The target was a cupin type-2 domain-containing protein from Dikarya, possibly a single domain of a larger chain. Its binding site was made up mostly of strands and adjoining loops, and the binder was an antibody Fv.

Target sequence: MSSKQVHVVKSTSIQASSSGQTDGMTRMPAITNLASICSSIMLASPHSASAVHHHGAQDTIVYAVRGQGAVVSEGGKKRQELKQGDFALIPAYQEHQEVNDGDEEVEWVIVRSGGEPEVVNLEGWGKS

Starting design: VH: QVQLVQSGAEVKKPGASVKVSCKASGYTFTSHNIHWVRQAPGQGLEWMGYIPSGYGKANYHQNFKDRVTMTRDTSISTAYMELSRLRSDDTAVYYCARLPPPQYSEQDEAPWGQGTTVTVSS VL: DIVMSQSPSSLSASVGDRVTITCKSSQSLLTEFLRINLLAWYQQKPGKSPKLLIYWASNRQSGVPDRFSGSGSGTDFTLTISSLQPEDFATYYCQQSYKNYTFGQGTKLEIK

A model of the two together, with the target as the first chain:
Amino acid sequence: MSSKQVHVVKSTSIQASSSGQTDGMTRMPAITNLASICSSIMLASPHSASAVHHHGAQDTIVYAVRGQGAVVSEGGKKRQELKQGDFALIPAYQEHQEVNDGDEEVEWVIVRSGGEPEVVNLEGWGKS
Amino acid sequence: QVQLVQSGAEVKKPGASVKVSCKASGYTFTSHNIHWVRQAPGQGLEWMGYIPSGYGKANYHQNFKDRVTMTRDTSISTAYMELSRLRSDDTAVYYCARLPPPQYSEQDEAPWGQGTTVTVSS
Amino acid sequence: DIVMSQSPSSLSASVGDRVTITCKSSQSLLTEFLRINLLAWYQQKPGKSPKLLIYWASNRQSGVPDRFSGSGSGTDFTLTISSLQPEDFATYYCQQSYKNYTFGQGTKLEIK
Repeated sequence: MSSKQVHVVKSTSIQASSSGQTDGMTRMPAITNLASICSSIMLASPHSASAVHHHGAQDTIVYAVRGQGAVVSEGGKKRQELKQGDFALIPAYQEHQEVNDGDEEVEWVIVRSGGEPEVVNLEGWGKS
Repeated sequence: QVQLVQSGAEVKKPGASVKVSCKASGYTFTSHNIHWVRQAPGQGLEWMGYIPSGYGKANYHQNFKDRVTMTRDTSISTAYMELSRLRSDDTAVYYCARLPPPQYSEQDEAPWGQGTTVTVSS
Repeated sequence: DIVMSQSPSSLSASVGDRVTITCKSSQSLLTEFLRINLLAWYQQKPGKSPKLLIYWASNRQSGVPDRFSGSGSGTDFTLTISSLQPEDFATYYCQQSYKNYTFGQGTKLEIK
């Protein structure tokens, strides 16, 4: 679609991706293949964590809607918590894990550069 | 072929510890949780906790929190459950399993190990 | 813990019968955003590991015969076997994953 117009995706149309994901981390695409950025919602079950991964050439912005999650990076040595209302920037190629060590569900809005989300899961820190 | 294979049966005395292993194959070990569930003779299923294999921080049911340790070794795709200070009422079959997460879909699998019988007798 | 209560505790039936097993949770298992019921049903035969039959209350696991169906929402759930076969005599468990993981006490289905 080359014509530029305002697009609205209704919350009732947002569904979980059928692609294999890390247990307890549910990604729900919202806006994809419409612009030079894409967006999704991630729900993290209590006591869950993603695999170590990165997003290739994509920068990622996270907005914490609710819950107390964290991003772990730098080989597992750095933990940065996100409370409701916090933002994080995850740069291109930065290895990280999303974690929810709490008892409540975490909800994040994710925005990435590029029209379609890219996830490169790793066997561990510094491995491919 | 997704598979969980557990270590063999164990006989223990009260007060001892047991460590059961669970080797995974056929899937990306670090992307999934390993749950531990036990079943006493003639009884139902009792969930003990789980470990996210890619993270390694276990979550225990309150009833086992003081006696159980769940770990994993990602280099050999193996999870472990160790139960200490064994009592006779810990006699059970102990299973490792993948239980369905919220994003579970029709192409996914939820395997169980074959079970490990632990008998605690004086 | 979320308490899962199954009914009946045991049941005798004949091949070809329609069988209904119920499971009631102490709180709703319906998720806010995904709008799914985090309830599963398992079958366990003596000496064997449990086998997943139904996930998210109503979705049949791959390889499970279509005579098995699940229904219900919120706190009340039902497993139905539409025409009982000889291999269906087993113990059945419901399991919630909304907050931690809890199994029902089981329903033993016996041949009459």

All structures, and all judgments of whether binding rose, fell or held, were computed rather than measured. The prefixes H: and L: mark the antibody's heavy and light chains, and target residues have no prefix. Numbering runs sequentially along each chain and follows no antibody scheme.

In the starting model, CDR-H1 and H:P101 gathered around D23, while CDR-H2 lay against H47, A49, V99 and D101. CDR-L1 contributed hydrophobic contacts around L43. Each candidate was built from, and compared with, the working design, meaning the best design up to that point.

The first candidate combined H:S31N in CDR-H1 with H:Q103N in CDR-H3, and computed binding went up sharply. H:N31 kept the backbone hydrogen bond to D23 and added contact with T22. H:Q103 had bonded to the T22 backbone and rested on T26. The shorter H:N103 did both, and also bonded to Q21 and the backbone of G24 and M25. Its amide probably fitted this loop more closely, although neither replacement was tested alone. Both entered the working design.

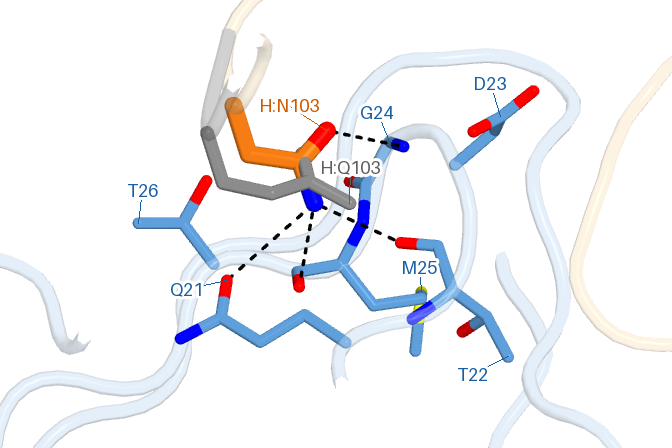
H:Q103N is shown beside target residues Q21 to T26, with the old side chain gray, the new one orange and the target's residues blue. These views use one predicted model apiece and draw its polar contacts as dashes; the text counts only contacts that most of the models share.

With H:N33H in CDR-H1 and H:Y50W and H:G54T in CDR-H2, predicted affinity was far lower. The original residues had made hydrogen bonds to D23, the P46 and H47 backbone, and Q97, respectively. Tryptophan lacks tyrosine's hydroxyl, which may have mattered, but the candidate could not be placed reliably and the cause remained open. It was discarded.

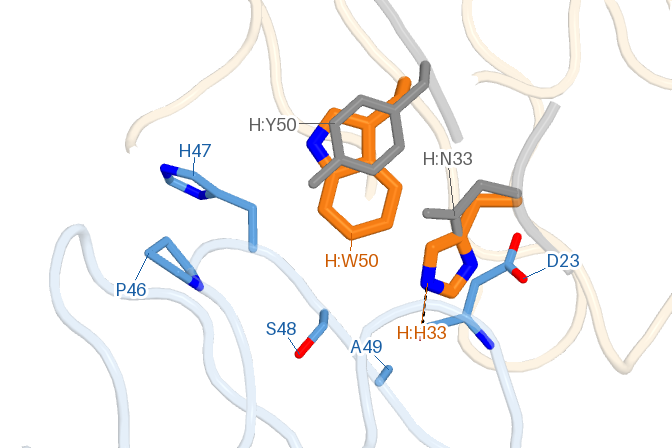
H:Y50W and H:N33H are shown with target residues D23 and P46 to A49.

A candidate carrying H:T30D and H:N33P in CDR-H1 and L:F33T in CDR-L1 was predicted to bind far worse and was dropped. H:T30 had only grazed the target, whereas H:N33 had bonded to D23 through its backbone and L:F33 had covered M28, L43 and E107. Proline restricts the backbone and threonine offers less surface than phenylalanine, but without a dependable structure these explanations were conjecture.

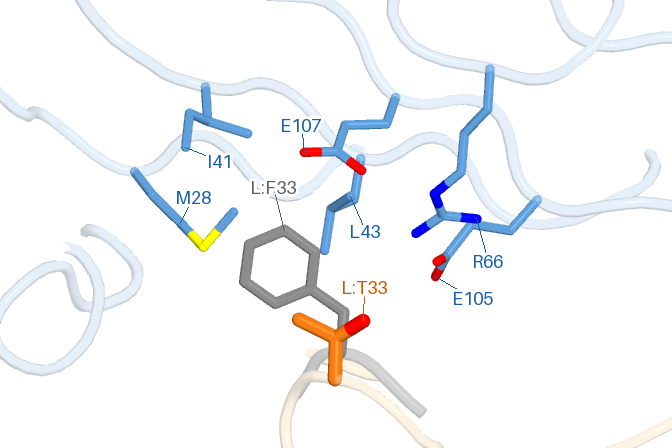
L:F33T is overlaid on the earlier design's pose, near target residues M28, L43 and E107.

Pairing H:P101L with H:S105R in CDR-H3 sent computed binding steeply down. H:P101 had rested against D23, and H:S105 had scarcely reached S18. Losing the rigid proline might have loosened the loop, or the long arginine might have been hard to accommodate. The modelled complex was too uncertain to decide, and neither replacement was kept.

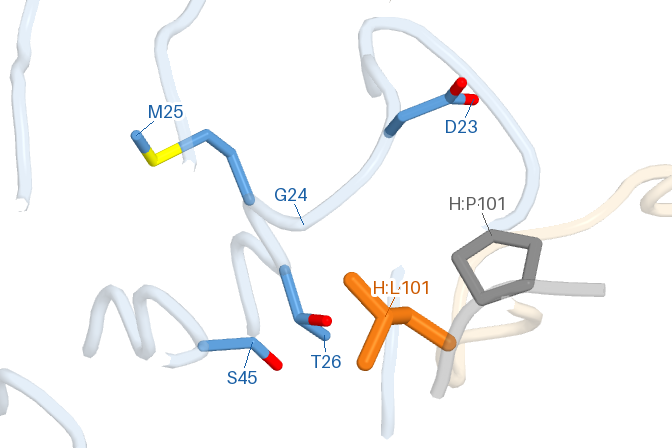
H:P101L is shown with target residues D23 to T26 and S45.

The single replacement H:Y55F in CDR-H2 made predicted affinity much lower. The tyrosine had lain against A49, V99 and D101 and formed a hydrogen bond to D101. No reliable arrangement emerged for phenylalanine. Since the two differ only by a hydroxyl, that group probably helped secure the ring on this partly polar surface. The tyrosine stayed.

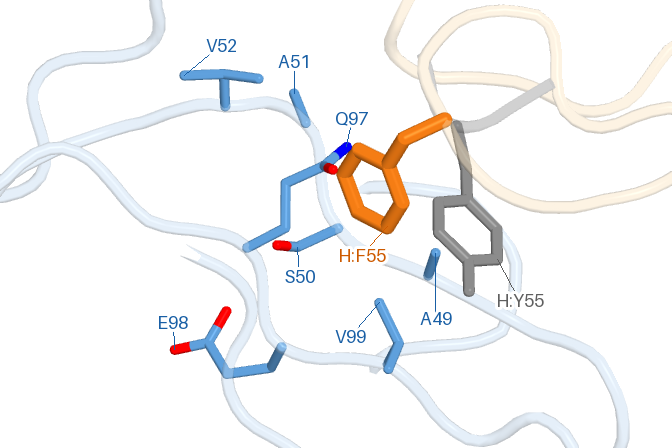
H:Y55F is overlaid on the earlier design's pose, near target residues A49, Q97 and V99.

H:N59S in CDR-H2 and H:S105H in CDR-H3 together left computed binding about the same. Serine preserved the asparagine's contact with H47, histidine settled against the previously distant S18, and L:L34 regained contact with M28. The added contacts brought no evident net benefit, and the working design was unchanged.

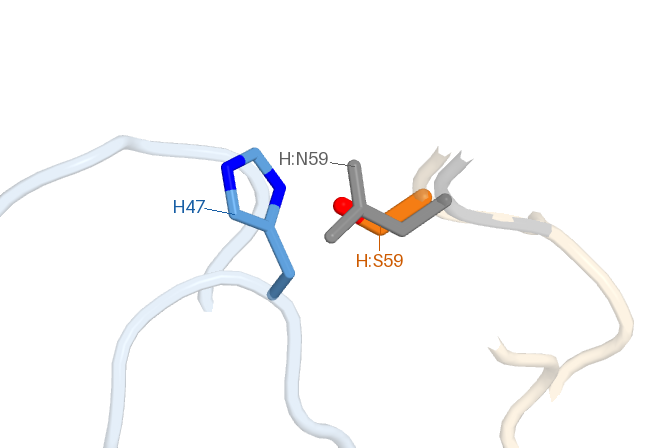
H:N59S is shown beside target residue H47.

The H:N33Y candidate was predicted to bind about as well as the working design. Tyrosine retained the backbone bond to D23, added bonds to the D23 and A49 backbone, and reached G24 and S48. However, H:N103 lost its hold on G24, so gains by one loop may have been offset in another. The replacement was not adopted.

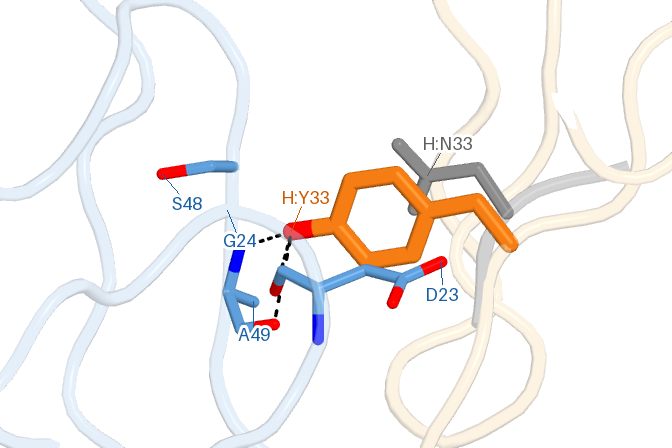
H:N33Y is shown among target residues D23, G24, S48 and A49.

Computed binding went far down with H:P52T in CDR-H2. Both proline and threonine only brushed H47, but nearby H:Y55 lost its hydrogen bond and packing with D101. This suggested an indirect effect, in which a small polar residue altered how the loop sat on the target. The working design kept its proline.

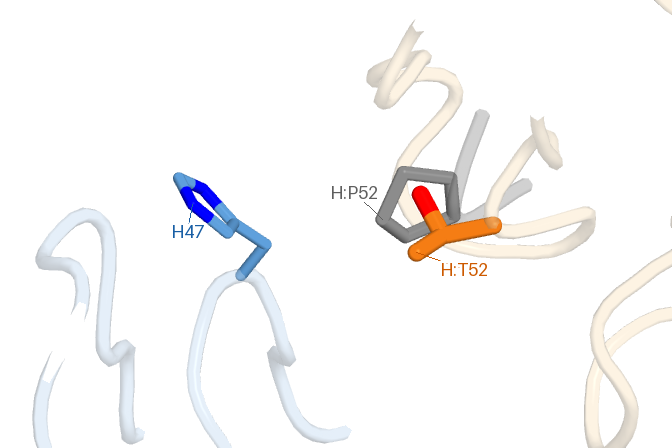
H:P52T is shown beside target residue H47.

When H:N33H was combined with the reversion H:N103Q, predicted affinity was lower. Histidine kept the asparagine's contacts and added a bond to the D23 backbone and contact with S48. Glutamine gave up the bonds to Q21, G24 and M25. That loss was the likelier cause and agreed with the first candidate, though the pairing prevented firm attribution. Both replacements were set aside.

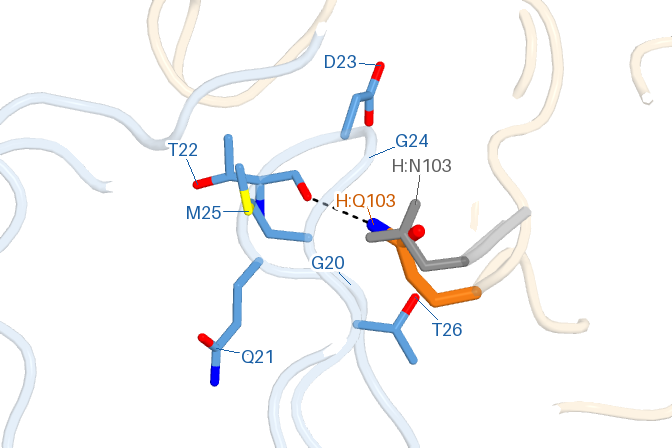
H:N103Q is shown along target residues G20 to T26.

The combination of H:T30S, H:G54L and H:Y55I was predicted to bind much worse. H:S30 remained peripheral, as threonine had been. H:L54 touched A51 but lacked the glycine's backbone bond to Q97, and H:I55 retained only A49 among the tyrosine's partners. Exchanging these polar interactions for aliphatic bulk probably suited the surface poorly, and the candidate was rejected.

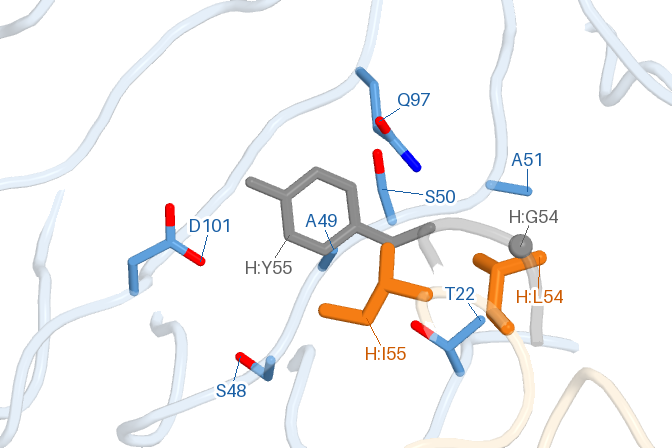
H:Y55I and H:G54L are shown with target residues including A49, A51, Q97 and D101.

With L:T31H in CDR-L1, computed binding went up. Threonine had made no consistent contact, whereas histidine lay against E105 and formed a hydrogen bond to it. The longer side chain apparently brought a donor within reach of this acidic loop residue. Although L:F33 lost contact with E107 and H:N103 no longer packed against G24, the replacement joined the working design.

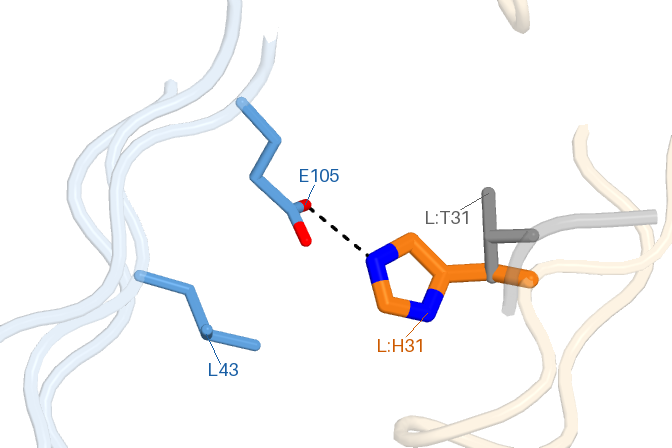
L:T31H is shown with target residues L43 and E105.

Predicted affinity was essentially unchanged by H:P52I. Isoleucine pressed against H47 and S48, where proline had made little contact, while H:K57 lost its packing against D101. Given the threonine result, the position seemed to favor a nonpolar side chain without requiring proline's ring. This candidate did not displace the working design.

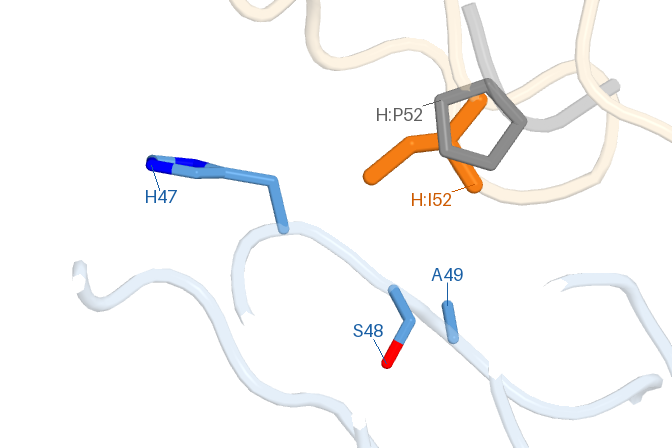
H:P52I is shown beside target residues H47, S48 and A49.

A candidate joining H:P52I and H:G54S with L:F33K was predicted to bind better. H:I52 again met H47 and S48. H:S54 preserved the glycine's backbone bond to Q97 and added bonds to the A49 and S50 backbone. Where L:F33 had covered M28 and L43, lysine lay along I41 and L43 and formed a salt bridge with E107, a plausible match for its hydrocarbon stem and charged tip.

Meanwhile, H:Y55 exchanged its hydrogen bond to D101 for one to R79, so that particular partner was dispensable. Because H:P52I alone had been neutral, the gain probably involved one or both of the other replacements. All three were carried forward.

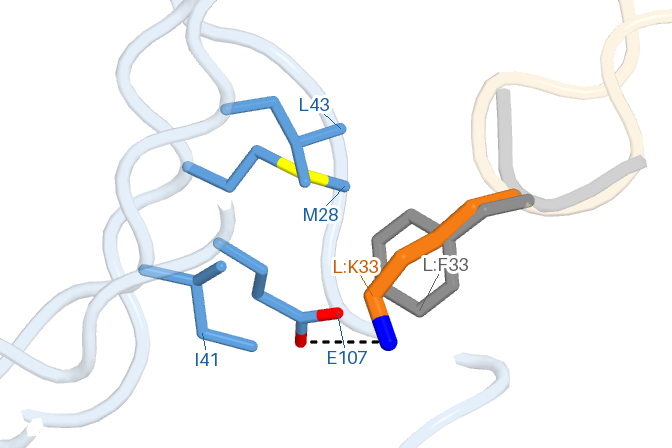
L:F33K is shown among target residues M28, I41, L43 and E107.

Introducing H:N33Y with H:Y55V brought computed binding down. H:Y33 again spread over D23, G24 and S48, but valine hardly reached A49 and lost the tyrosine's interactions with V99 and R79. Neighboring CDR-H2 contacts with H47 and A49 also disappeared. As H:N33Y had been neutral in an earlier background, the loss of H:Y55 was the more plausible cause. Neither replacement was retained.

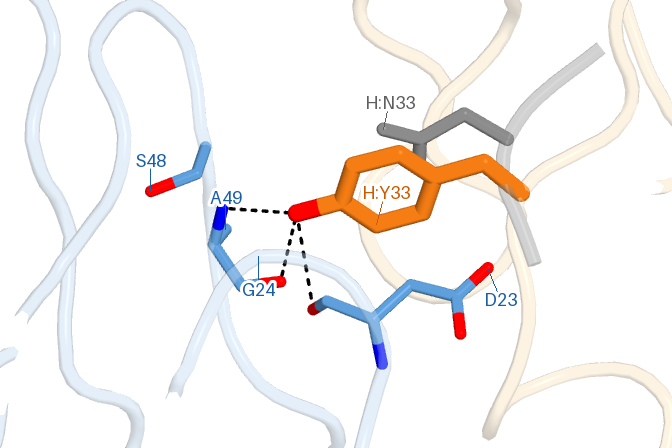
H:N33Y is shown with target residues D23, G24, S48 and A49.

For H:Y50R in CDR-H2, predicted affinity stayed about level. Arginine still lay against H47 but lacked the tyrosine's bonds to the P46 and H47 backbone. A new bond from H:N59 to H47 and renewed packing of H:K57 against D101 may have compensated. The hydroxyl thus appeared nonessential here, though the working design kept H:Y50.

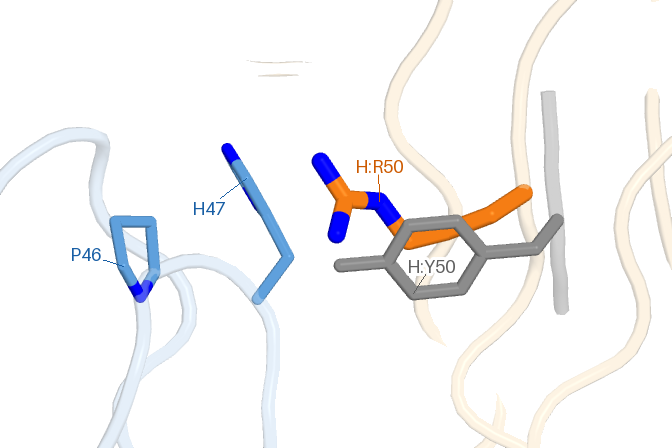
H:Y50R is shown beside target residues P46 and H47.

The best design of the series carried H:S31N, H:P52I, H:G54S, H:Q103N, L:T31H and L:F33K. It was predicted to bind far better than the starting design, and its interface was modelled with confidence.

Final design: VH: QVQLVQSGAEVKKPGASVKVSCKASGYTFTNHNIHWVRQAPGQGLEWMGYIISSYGKANYHQNFKDRVTMTRDTSISTAYMELSRLRSDDTAVYYCARLPPPNYSEQDEAPWGQGTTVTVSS VL: DIVMSQSPSSLSASVGDRVTITCKSSQSLLHEKLRINLLAWYQQKPGKSPKLLIYWASNRQSGVPDRFSGSGSGTDFTLTISSLQPEDFATYYCQQSYKNYTFGQGTKLEIK

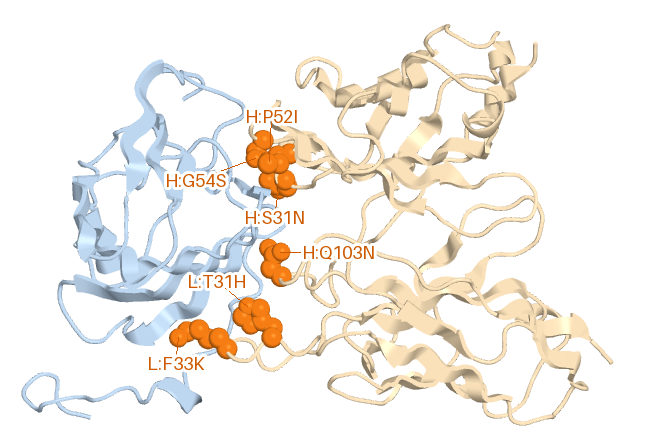
The whole final complex is shown with the target pale blue, the binder pale orange and the side chains that differ from the start as orange spheres.

Taken together, the predictions favored a binder that engaged three patches. Around D23, they favored hydrogen bonds from H:N31, H:H32 and H:N33, packing from H:P101, and a short amide at H:103 to meet the target's backbone. Around H47 and A49, they favored tyrosine at H:55, with both ring and hydroxyl, and a nonpolar residue at H:52. A small glycine or serine at H:54 and the salt bridge from H:K57 to D101 completed this patch. Near E105 and E107, they favored histidine as a hydrogen bond partner at L:31 and, less certainly, lysine at L:33, beside the hydrophobic contact of L:L34 with M28 and L43.

The clearest things to avoid were removing the H:Y55 hydroxyl and placing threonine at H:52. Larger residues at H:54, proline at H:33 and loss of H:P101 were disfavored in combinations but never tested alone. H:33, H:50, H:59 and H:105 tolerated some variation, yet extra contacts there did not by themselves raise predicted affinity.